# Edits to an antibody Fv directed at a mycobacterial DUF732 protein

The target, a DUF732 domain-containing protein from Mycobacteriaceae, had the sequence: MRKTLTAIALLCLATPWSANAEPSKEDRVKAAFQDAGIPATEHHPAMLAFAVCLQRKAATHDAVVASLRSGDLKTFTKDQVESVVTISEQIWCPATDLK

The starting binder was an antibody Fv with the sequences: VH: QVQLPESGPRLVKPSETLSLTCSVSGESINSKNYAWTWIRQHPGKGLEWIGNIFPRGPPNYSPSLKTRLTISIDTSKNQFYLRLNSATAADTAVYYCARSWQYENDDGNRYGGMDVWGQGTTVTVSS VL: DIVMTQSPLSLPVTPGEPASISCRSSQSLEDGHGFILLDWYLQKPGQSPQLLIYLLSFHASGVPDRFSGSGSGTYFTLKISRVEAEDVGVYYCMQSYQTPSTFGQGTKVEIK

Computed backbone of the complex, before any changes:
Amino acid sequence: MRKTLTAIALLCLATPWSANAEPSKEDRVKAAFQDAGIPATEHHPAMLAFAVCLQRKAATHDAVVASLRSGDLKTFTKDQVESVVTISEQIWCPATDLK
Amino acid sequence: QVQLPESGPRLVKPSETLSLTCSVSGESINSKNYAWTWIRQHPGKGLEWIGNIFPRGPPNYSPSLKTRLTISIDTSKNQFYLRLNSATAADTAVYYCARSWQYENDDGNRYGGMDVWGQGTTVTVSS
Amino acid sequence: DIVMTQSPLSLPVTPGEPASISCRSSQSLEDGHGFILLDWYLQKPGQSPQLLIYLLSFHASGVPDRFSGSGSGTYFTLKISRVEAEDVGVYYCMQSYQTPSTFGQGTKVEIK
Repeated sequence: MRKTLTAIALLCLATPWSANAEPSKEDRVKAAFQDAGIPATEHHPAMLAFAVCLQRKAATHDAVVASLRSGDLKTFTKDQVESVVTISEQIWCPATDLK
Repeated sequence: QVQLPESGPRLVKPSETLSLTCSVSGESINSKNYAWTWIRQHPGKGLEWIGNIFPRGPPNYSPSLKTRLTISIDTSKNQFYLRLNSATAADTAVYYCARSWQYENDDGNRYGGMDVWGQGTTVTVSS
Repeated sequence: DIVMTQSPLSLPVTPGEPASISCRSSQSLEDGHGFILLDWYLQKPGQSPQLLIYLLSFHASGVPDRFSGSGSGTYFTLKISRVEAEDVGVYYCMQSYQTPSTFGQGTKVEIK
């Protein structure tokens, strides 16, 4: 199977498929959570990122991490919660929401 | 702290205009991330969403009230307003203002819940 | 308009016991991005409503973890793992998926 690659190569220039179109924030957050090893939950990644951003309007990064660790993400490790908050801030949150 | 006191006449005569003000304190009403919402509750009944307004967008109205309803905003006074024309006894209720956070999807639809509420003001429509 | 139907409408409870309230929507509350736009509010006697749960299952600030929201499609549940006296009041589900936002009829929780 050359999907292997080369082929494409070739010319798929392309790759300019929908996959090469600018990915949505939803797709970027989902991929970043997967890459960071964040466990699946009943929350879609975009919902979780949005909830982080809502909390960051009123609280610092560290306070939001602490709140999630004691509440909605209490089954996650500290590093997992830290990654969730950091990724959400980087990809989802408007800069004006980060306090 | 953000606070949303409602104010306006408590007694309105039938056929007159019901007019309320929500004064926002503790933050700017001109935030991109919030809509400003009116909700009412008839005596002994549940909650009814009336409408909202975004600082830079058009108001949205409940279809049942749309023909009589105007919601407006004055960012310089940090206030938003409810006007309900041709009031009837059926408009007797407690009126709340609330701050709605929002999510806007790619189709331009806006969604949000109300994380801050005013204390409510009772308006009676009777002769 | 999306109709929200709550059950039960009256729920007498004993402190320390669990309670469960259901909410059904006349159509799915999931948007094209996977959001489930279902909130729960509590109106304690003599008070304004307050947000308890947003986006299906997230806790509003200060809400204790004995409250939990869940569901999918058109059927949603709020559970209280151990009811306390301060939990009395009327609980409302609300969809914010389409304008107009609509509430369920309310579930009155009171001590037996």

The site was largely helical. Target residues A46, M47, L48, F50, A51, L54 and W92 formed a hydrophobic surface, bordered by E26, H43, H44, Q55, K57, D72, K74 and D97. Antibody residues are numbered sequentially along each chain, and each candidate was compared with the template, the best design up to that point. All structures and binding effects described here were computed, and none was measured.

## Light-chain G34Y+Y97L

Light-chain G34Y+Y97L was expected to raise affinity for the target. In CDR-L1, glycine had only grazed target H44 and M47, whereas tyrosine lay against E26 and H44. Light-chain position 97 made no lasting contact in either form. The added ring was the likelier contributor, although the edits were not separated. This candidate became the template.

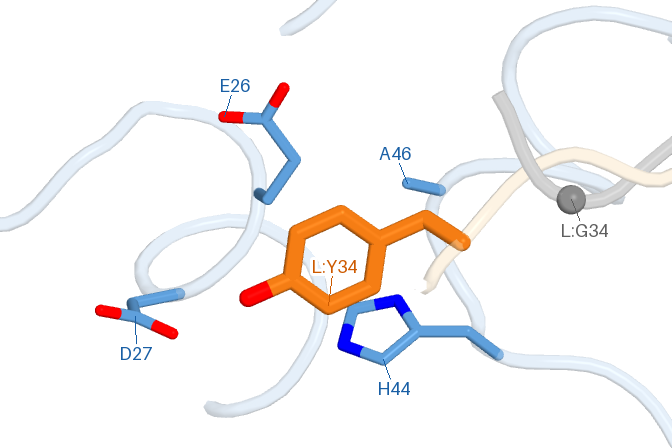
Light-chain G34Y, with the old residue in gray, the new in orange, and target E26, D27, H44 and A46 in blue. Dashes in these pictures mark polar contacts in a single prediction; only those that persist from model to model count as bonds in the text.

## Heavy-chain D106W + light-chain Y54K+L55Y

In the presence of heavy-chain D106W + light-chain Y54K+L55Y, predicted binding was greatly diminished. In the template, light-chain Y54 hydrogen-bonded to target Q55 and light-chain L55 rested on target F50 and A51, while heavy-chain D106 had no stable partner. The candidate could not be placed reliably, so its contacts were unknown. A charge or a larger ring beside the hydrophobic helix may have been unfavorable.

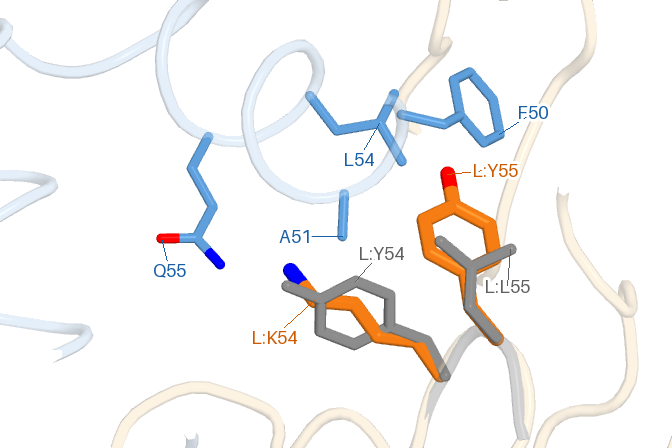
Light-chain Y54K+L55Y, laid onto the template's pose beside target F50, A51, L54 and Q55.

## Heavy-chain Y103R + light-chain F58V

The heavy-chain Y103R + light-chain F58V variant was predicted to be a far weaker binder than the template. The tyrosine had contacted target F50, W92 and P94 and bonded to the W92 backbone, and the phenylalanine had covered target M47, L48, A51 and D72. No dependable pose emerged. Removing two rings from a mostly nonpolar surface was a plausible cause.

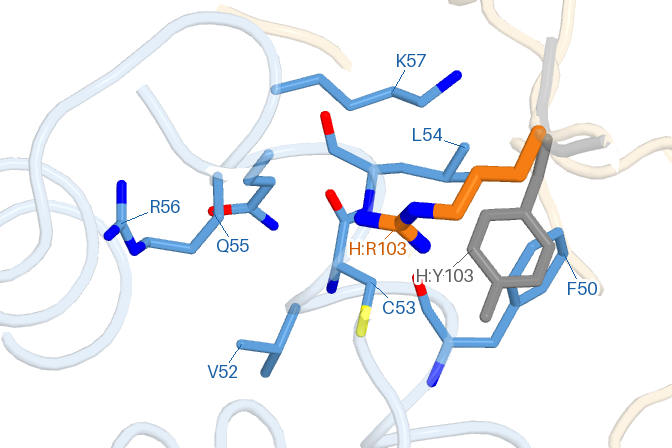
Heavy-chain Y103R, laid onto the template's pose near target F50, L54 and K57.

## Heavy-chain Q102S + light-chain H33E

Heavy-chain Q102S + light-chain H33E rendered the modelled binder far more potent at binding the target. Serine kept glutamine's backbone hydrogen bond to target K57, and light-chain position 33 had no steady contact before or after. The pose shifted: light-chain L55 reached target L54, heavy-chain Y103 lost its bond to target W92 and its contact with P94, and heavy-chain D107 was no longer close to target E26. Relief of that repulsion may have helped, but the edited residues' own contacts did not explain the gain. Both edits were carried forward.

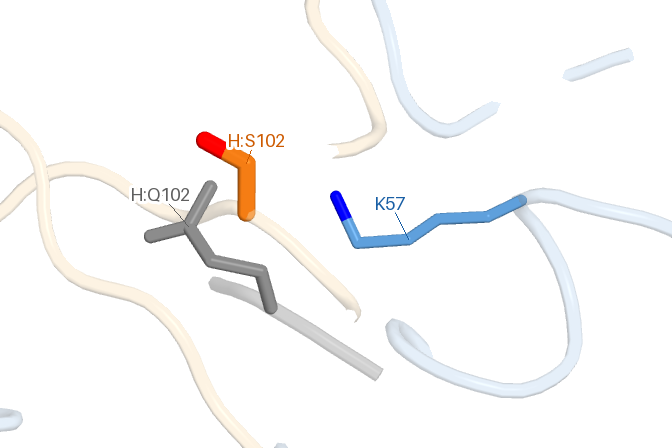
Heavy-chain Q102S beside target K57.

## Light-chain Y34G+S57G+T99Y

With light-chain Y34G+S57G+T99Y, predicted binding suffered severely. Glycine at position 34 gave up the packing against target E26 and H44, glycine at 57 lost the hydrogen bond to target H43, and position 99 remained without a stable contact. The pose moved, and heavy-chain W101 left target K57. The result was consistent with a useful ring at light-chain position 34, without isolating it.

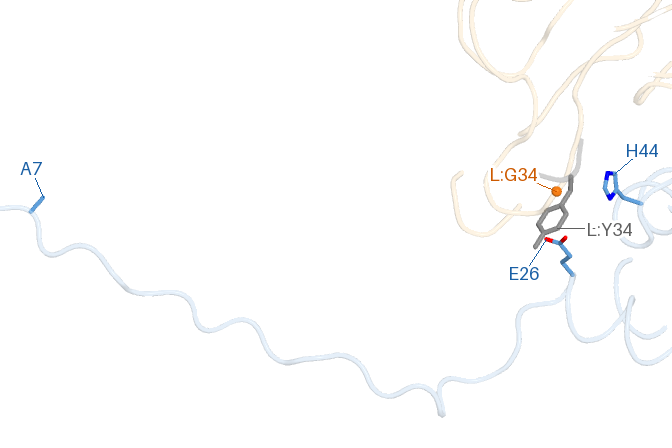
Light-chain Y34G with target A7, E26 and H44.

## Light-chain D31N+Y54W+L56F

Light-chain D31N+Y54W+L56F was expected to lower affinity sharply. Tryptophan retained tyrosine's packing on target A51 and L54 but not its bond to Q55. The new phenylalanine pressed on target M47, which leucine had only brushed, and position 31 stayed unengaged. The pose shifted and light-chain L55 lost target L54, suggesting that the larger rings disturbed the fit against the helix.

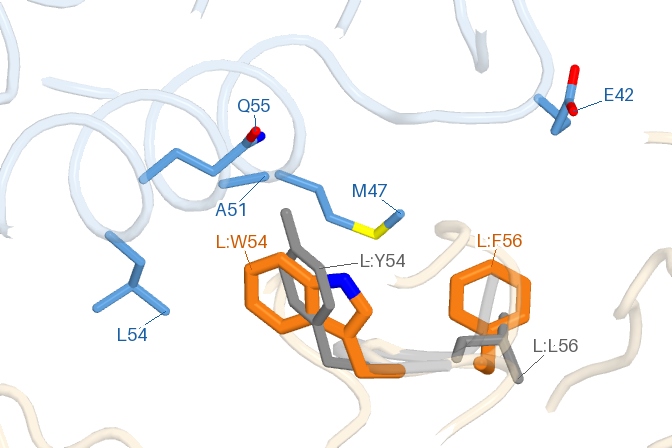
Light-chain Y54W+L56F with target M47, A51, L54 and Q55.

## Light-chain L55Y+S57G

In the presence of light-chain L55Y+S57G, computed binding appeared much diminished. Leucine had fitted against target F50, A51 and L54, and serine had bonded to target H43. As in the earlier candidate containing L55Y, no trustworthy pose was obtained, which suggested that tyrosine was too bulky for the leucine's place.

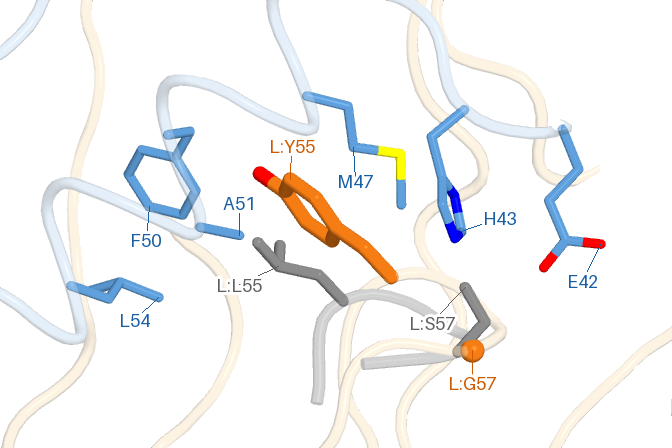
Light-chain L55Y+S57G with target H43, F50, A51 and L54.

## Heavy-chain Y34F + light-chain S57G+S96T

The heavy-chain Y34F + light-chain S57G+S96T variant was a stronger predicted binder than the template, and replaced it. Phenylalanine in CDR-H1 kept the contact with target K57 and added A58, perhaps because a ring without a hydroxyl suited the alanine methyl group. Heavy-chain W101 gained a hydrogen bond to the backbone of target L54, and the bond from heavy-chain N33 to target K57 moved to that residue's backbone. Light-chain position 96 had no steady contact. S57G again removed the bond to target H43, which therefore seemed dispensable.

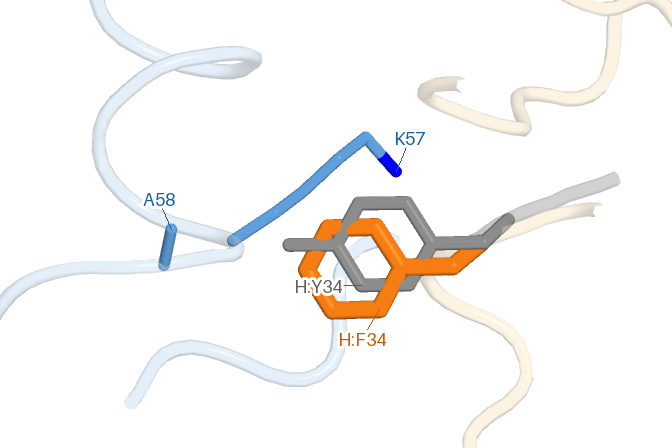
Heavy-chain Y34F with target K57 and A58.

## Light-chain Y34F+L55F

Light-chain Y34F+L55F made the binder less potent in predicted binding. Phenylalanine at position 34 preserved the packing on target E26 and H44 and added A46. At position 55 it held target F50 and L54 but lost A51. The latter edit was the more suspect, since a flat ring might follow the helix less closely than branched leucine.

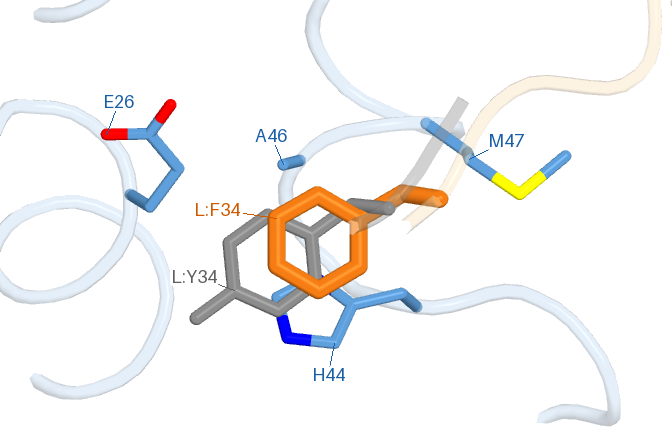
Light-chain Y34F with target E26, H44, A46 and M47.

## Heavy-chain D115L + light-chain L55F

With heavy-chain D115L + light-chain L55F, modelled binding suffered greatly. The heavy-chain edit removed only a marginal contact with target A58, while the phenylalanine traded target A51 for M47. As the pose shifted, light-chain F35 lost target A46 and W92, and heavy-chain F34 lost target K57. A ring at light-chain position 55 had again accompanied a loss, possibly by displacing its neighbors.

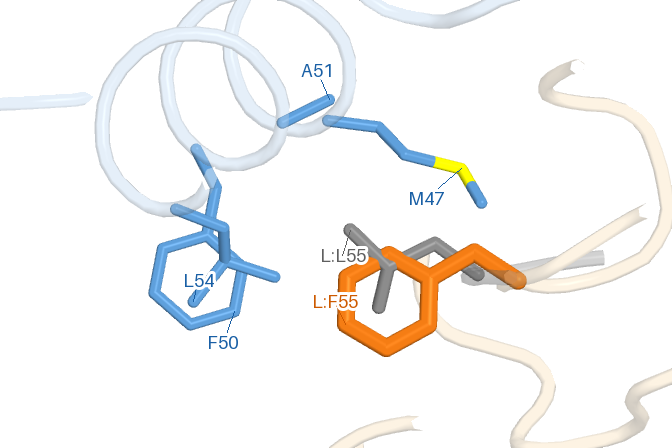
Light-chain L55F with target M47, F50, A51 and L54.

## Heavy-chain N33G+Y103G + light-chain F35Y

Heavy-chain N33G+Y103G + light-chain F35Y was expected to leave affinity roughly intact. The glycines surrendered asparagine's hydrogen bonds to target K57 and D97 and tyrosine's packing on target F50. Light-chain Y35 kept all of phenylalanine's contacts and added hydrogen bonds to target E26 and W92. Gains may have offset losses, or the two heavy-chain side chains may have contributed little. The template was retained.

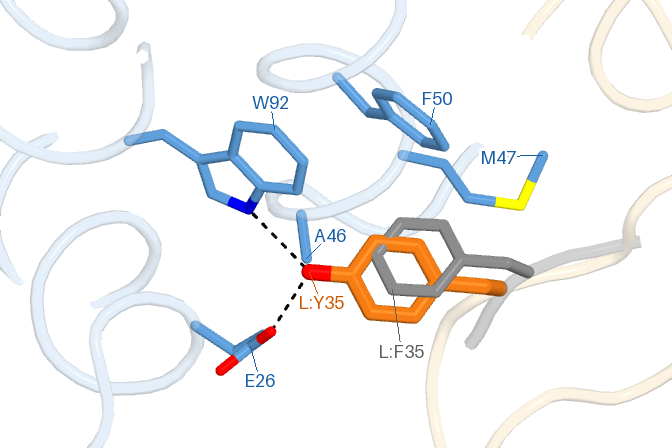
Light-chain F35Y with target E26, A46, M47, F50 and W92.

## Light-chain Y34F+G57T

In the presence of light-chain Y34F+G57T, predicted binding appeared essentially unaffected. Phenylalanine met target E26 and H44 as tyrosine had, and threonine restored the hydrogen bond to target H43 that glycine lacked. Neither that bond nor the tyrosine hydroxyl seemed important, unless their effects cancelled. The edits were not kept.

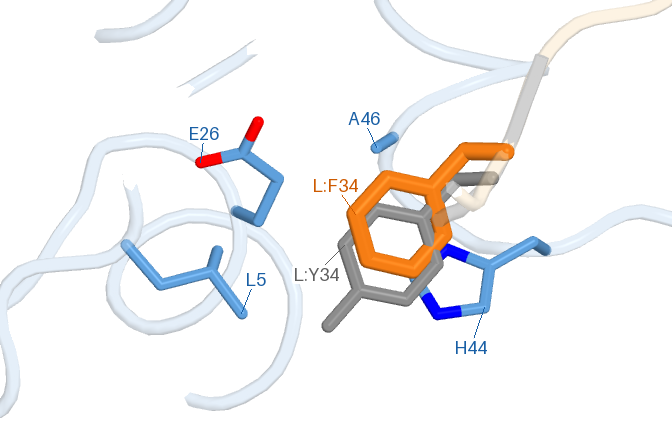
Light-chain Y34F with target L5, E26, H44 and A46.

## Heavy-chain S102Y + light-chain Y54M+F58L

The heavy-chain S102Y + light-chain Y54M+F58L variant was computed to be a much weaker binder than the template. Methionine kept none of the old tyrosine's contacts with target A51, L54 and Q55. Leucine held target H43 and M47 but fell short of L48 and A51, and heavy-chain position 102 lost its backbone bond to target K57. Every edit thinned the interface, so none could be blamed alone.

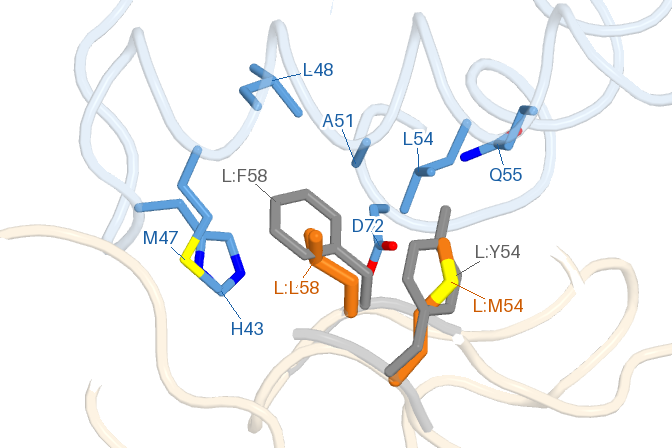
Light-chain Y54M+F58L with target H43, M47, L48, A51, L54 and Q55.

## Heavy-chain W101F+S102T + light-chain F35L

Heavy-chain W101F+S102T + light-chain F35L was predicted to render the binder less potent. Lacking the indole NH, heavy-chain F101 still lay against target L54 and K57 but made no bond to the L54 backbone. Light-chain L35 retained target F50 and lost A46, M47 and W92. New hydrogen bonds from heavy-chain T102 to target K57 and heavy-chain K32 to target T96 apparently did not compensate.

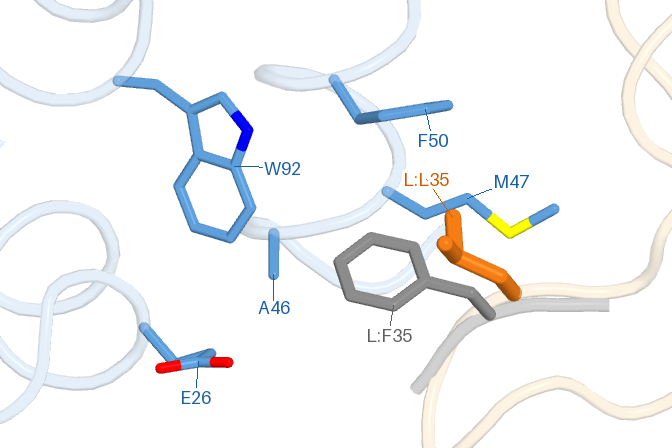
Light-chain F35L with target E26, A46, M47, F50 and W92.

## Heavy-chain F34S + light-chain G57D

With heavy-chain F34S + light-chain G57D, predicted binding suffered heavily. Serine replaced ring packing on target K57 and A58 with a hydrogen bond to K57, and heavy-chain R99 came close to that lysine. Aspartate engaged target H43 more fully than glycine had, but sat near target E42. Lost packing and repulsion between like charges could both have contributed.

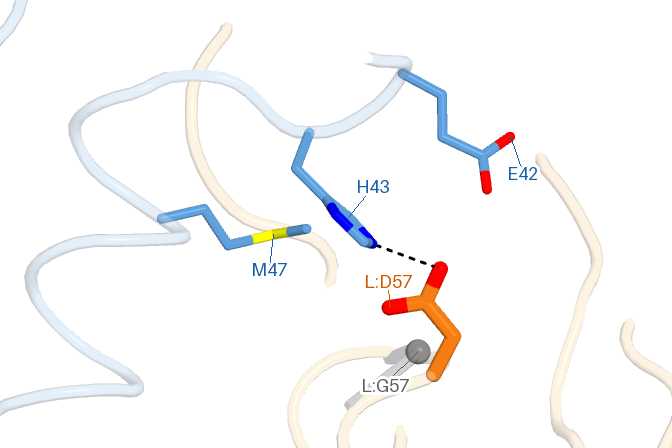
Light-chain G57D with target E42, H43 and M47.

## Heavy-chain Y34F+Q102S + light-chain H33E+G34Y+S57G+S96T+Y97L

The best design overall was the eighth candidate, which combined these edits and was predicted to bind far better than the starting Fv.

Its sequences were: VH: QVQLPESGPRLVKPSETLSLTCSVSGESINSKNFAWTWIRQHPGKGLEWIGNIFPRGPPNYSPSLKTRLTISIDTSKNQFYLRLNSATAADTAVYYCARSWSYENDDGNRYGGMDVWGQGTTVTVSS VL: DIVMTQSPLSLPVTPGEPASISCRSSQSLEDGEYFILLDWYLQKPGQSPQLLIYLLGFHASGVPDRFSGSGSGTYFTLKISRVEAEDVGVYYCMQTLQTPSTFGQGTKVEIK

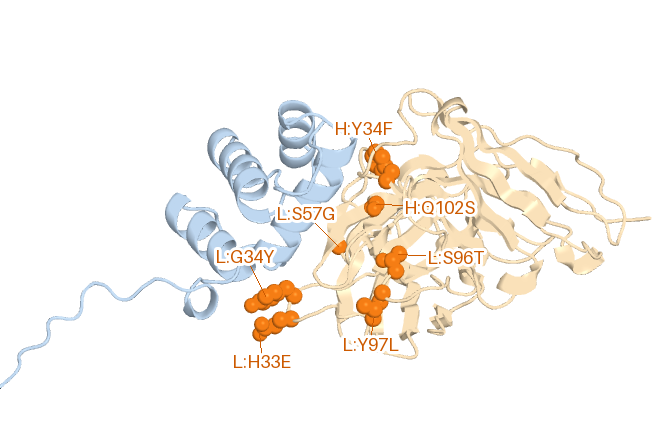
The whole final complex, with the target in pale blue, the binder in pale orange and side chains that differ from the start as orange spheres.

The predictions favored close, mostly nonpolar coverage of the target helix from A46 to Q55. On the light chain, this meant an aromatic ring at position 35, tyrosine at 54 to reach target Q55, leucine at 55 and phenylalanine at 58. Tyrosine or phenylalanine at light-chain position 34 extended the coverage to target E26 and H44. Around target L54, K57 and A58, the preferred heavy-chain residues were F34, W101 and a small S102 bonding through its backbone. Salt bridges lined the edge, joining heavy-chain E27 and K32 to target K99 and D97, respectively, and light-chain D65 to target K74.

The predictions disfavored rings at light-chain position 55, replacement of light-chain Y54, loss of the rings at light-chain positions 34, 35 and 58 or heavy-chain position 34, and like charges near target E42 or K57. Extra hydrogen bonds did not reliably make up for lost packing. Because every candidate carried several edits, these preferences remained inferences about individual positions.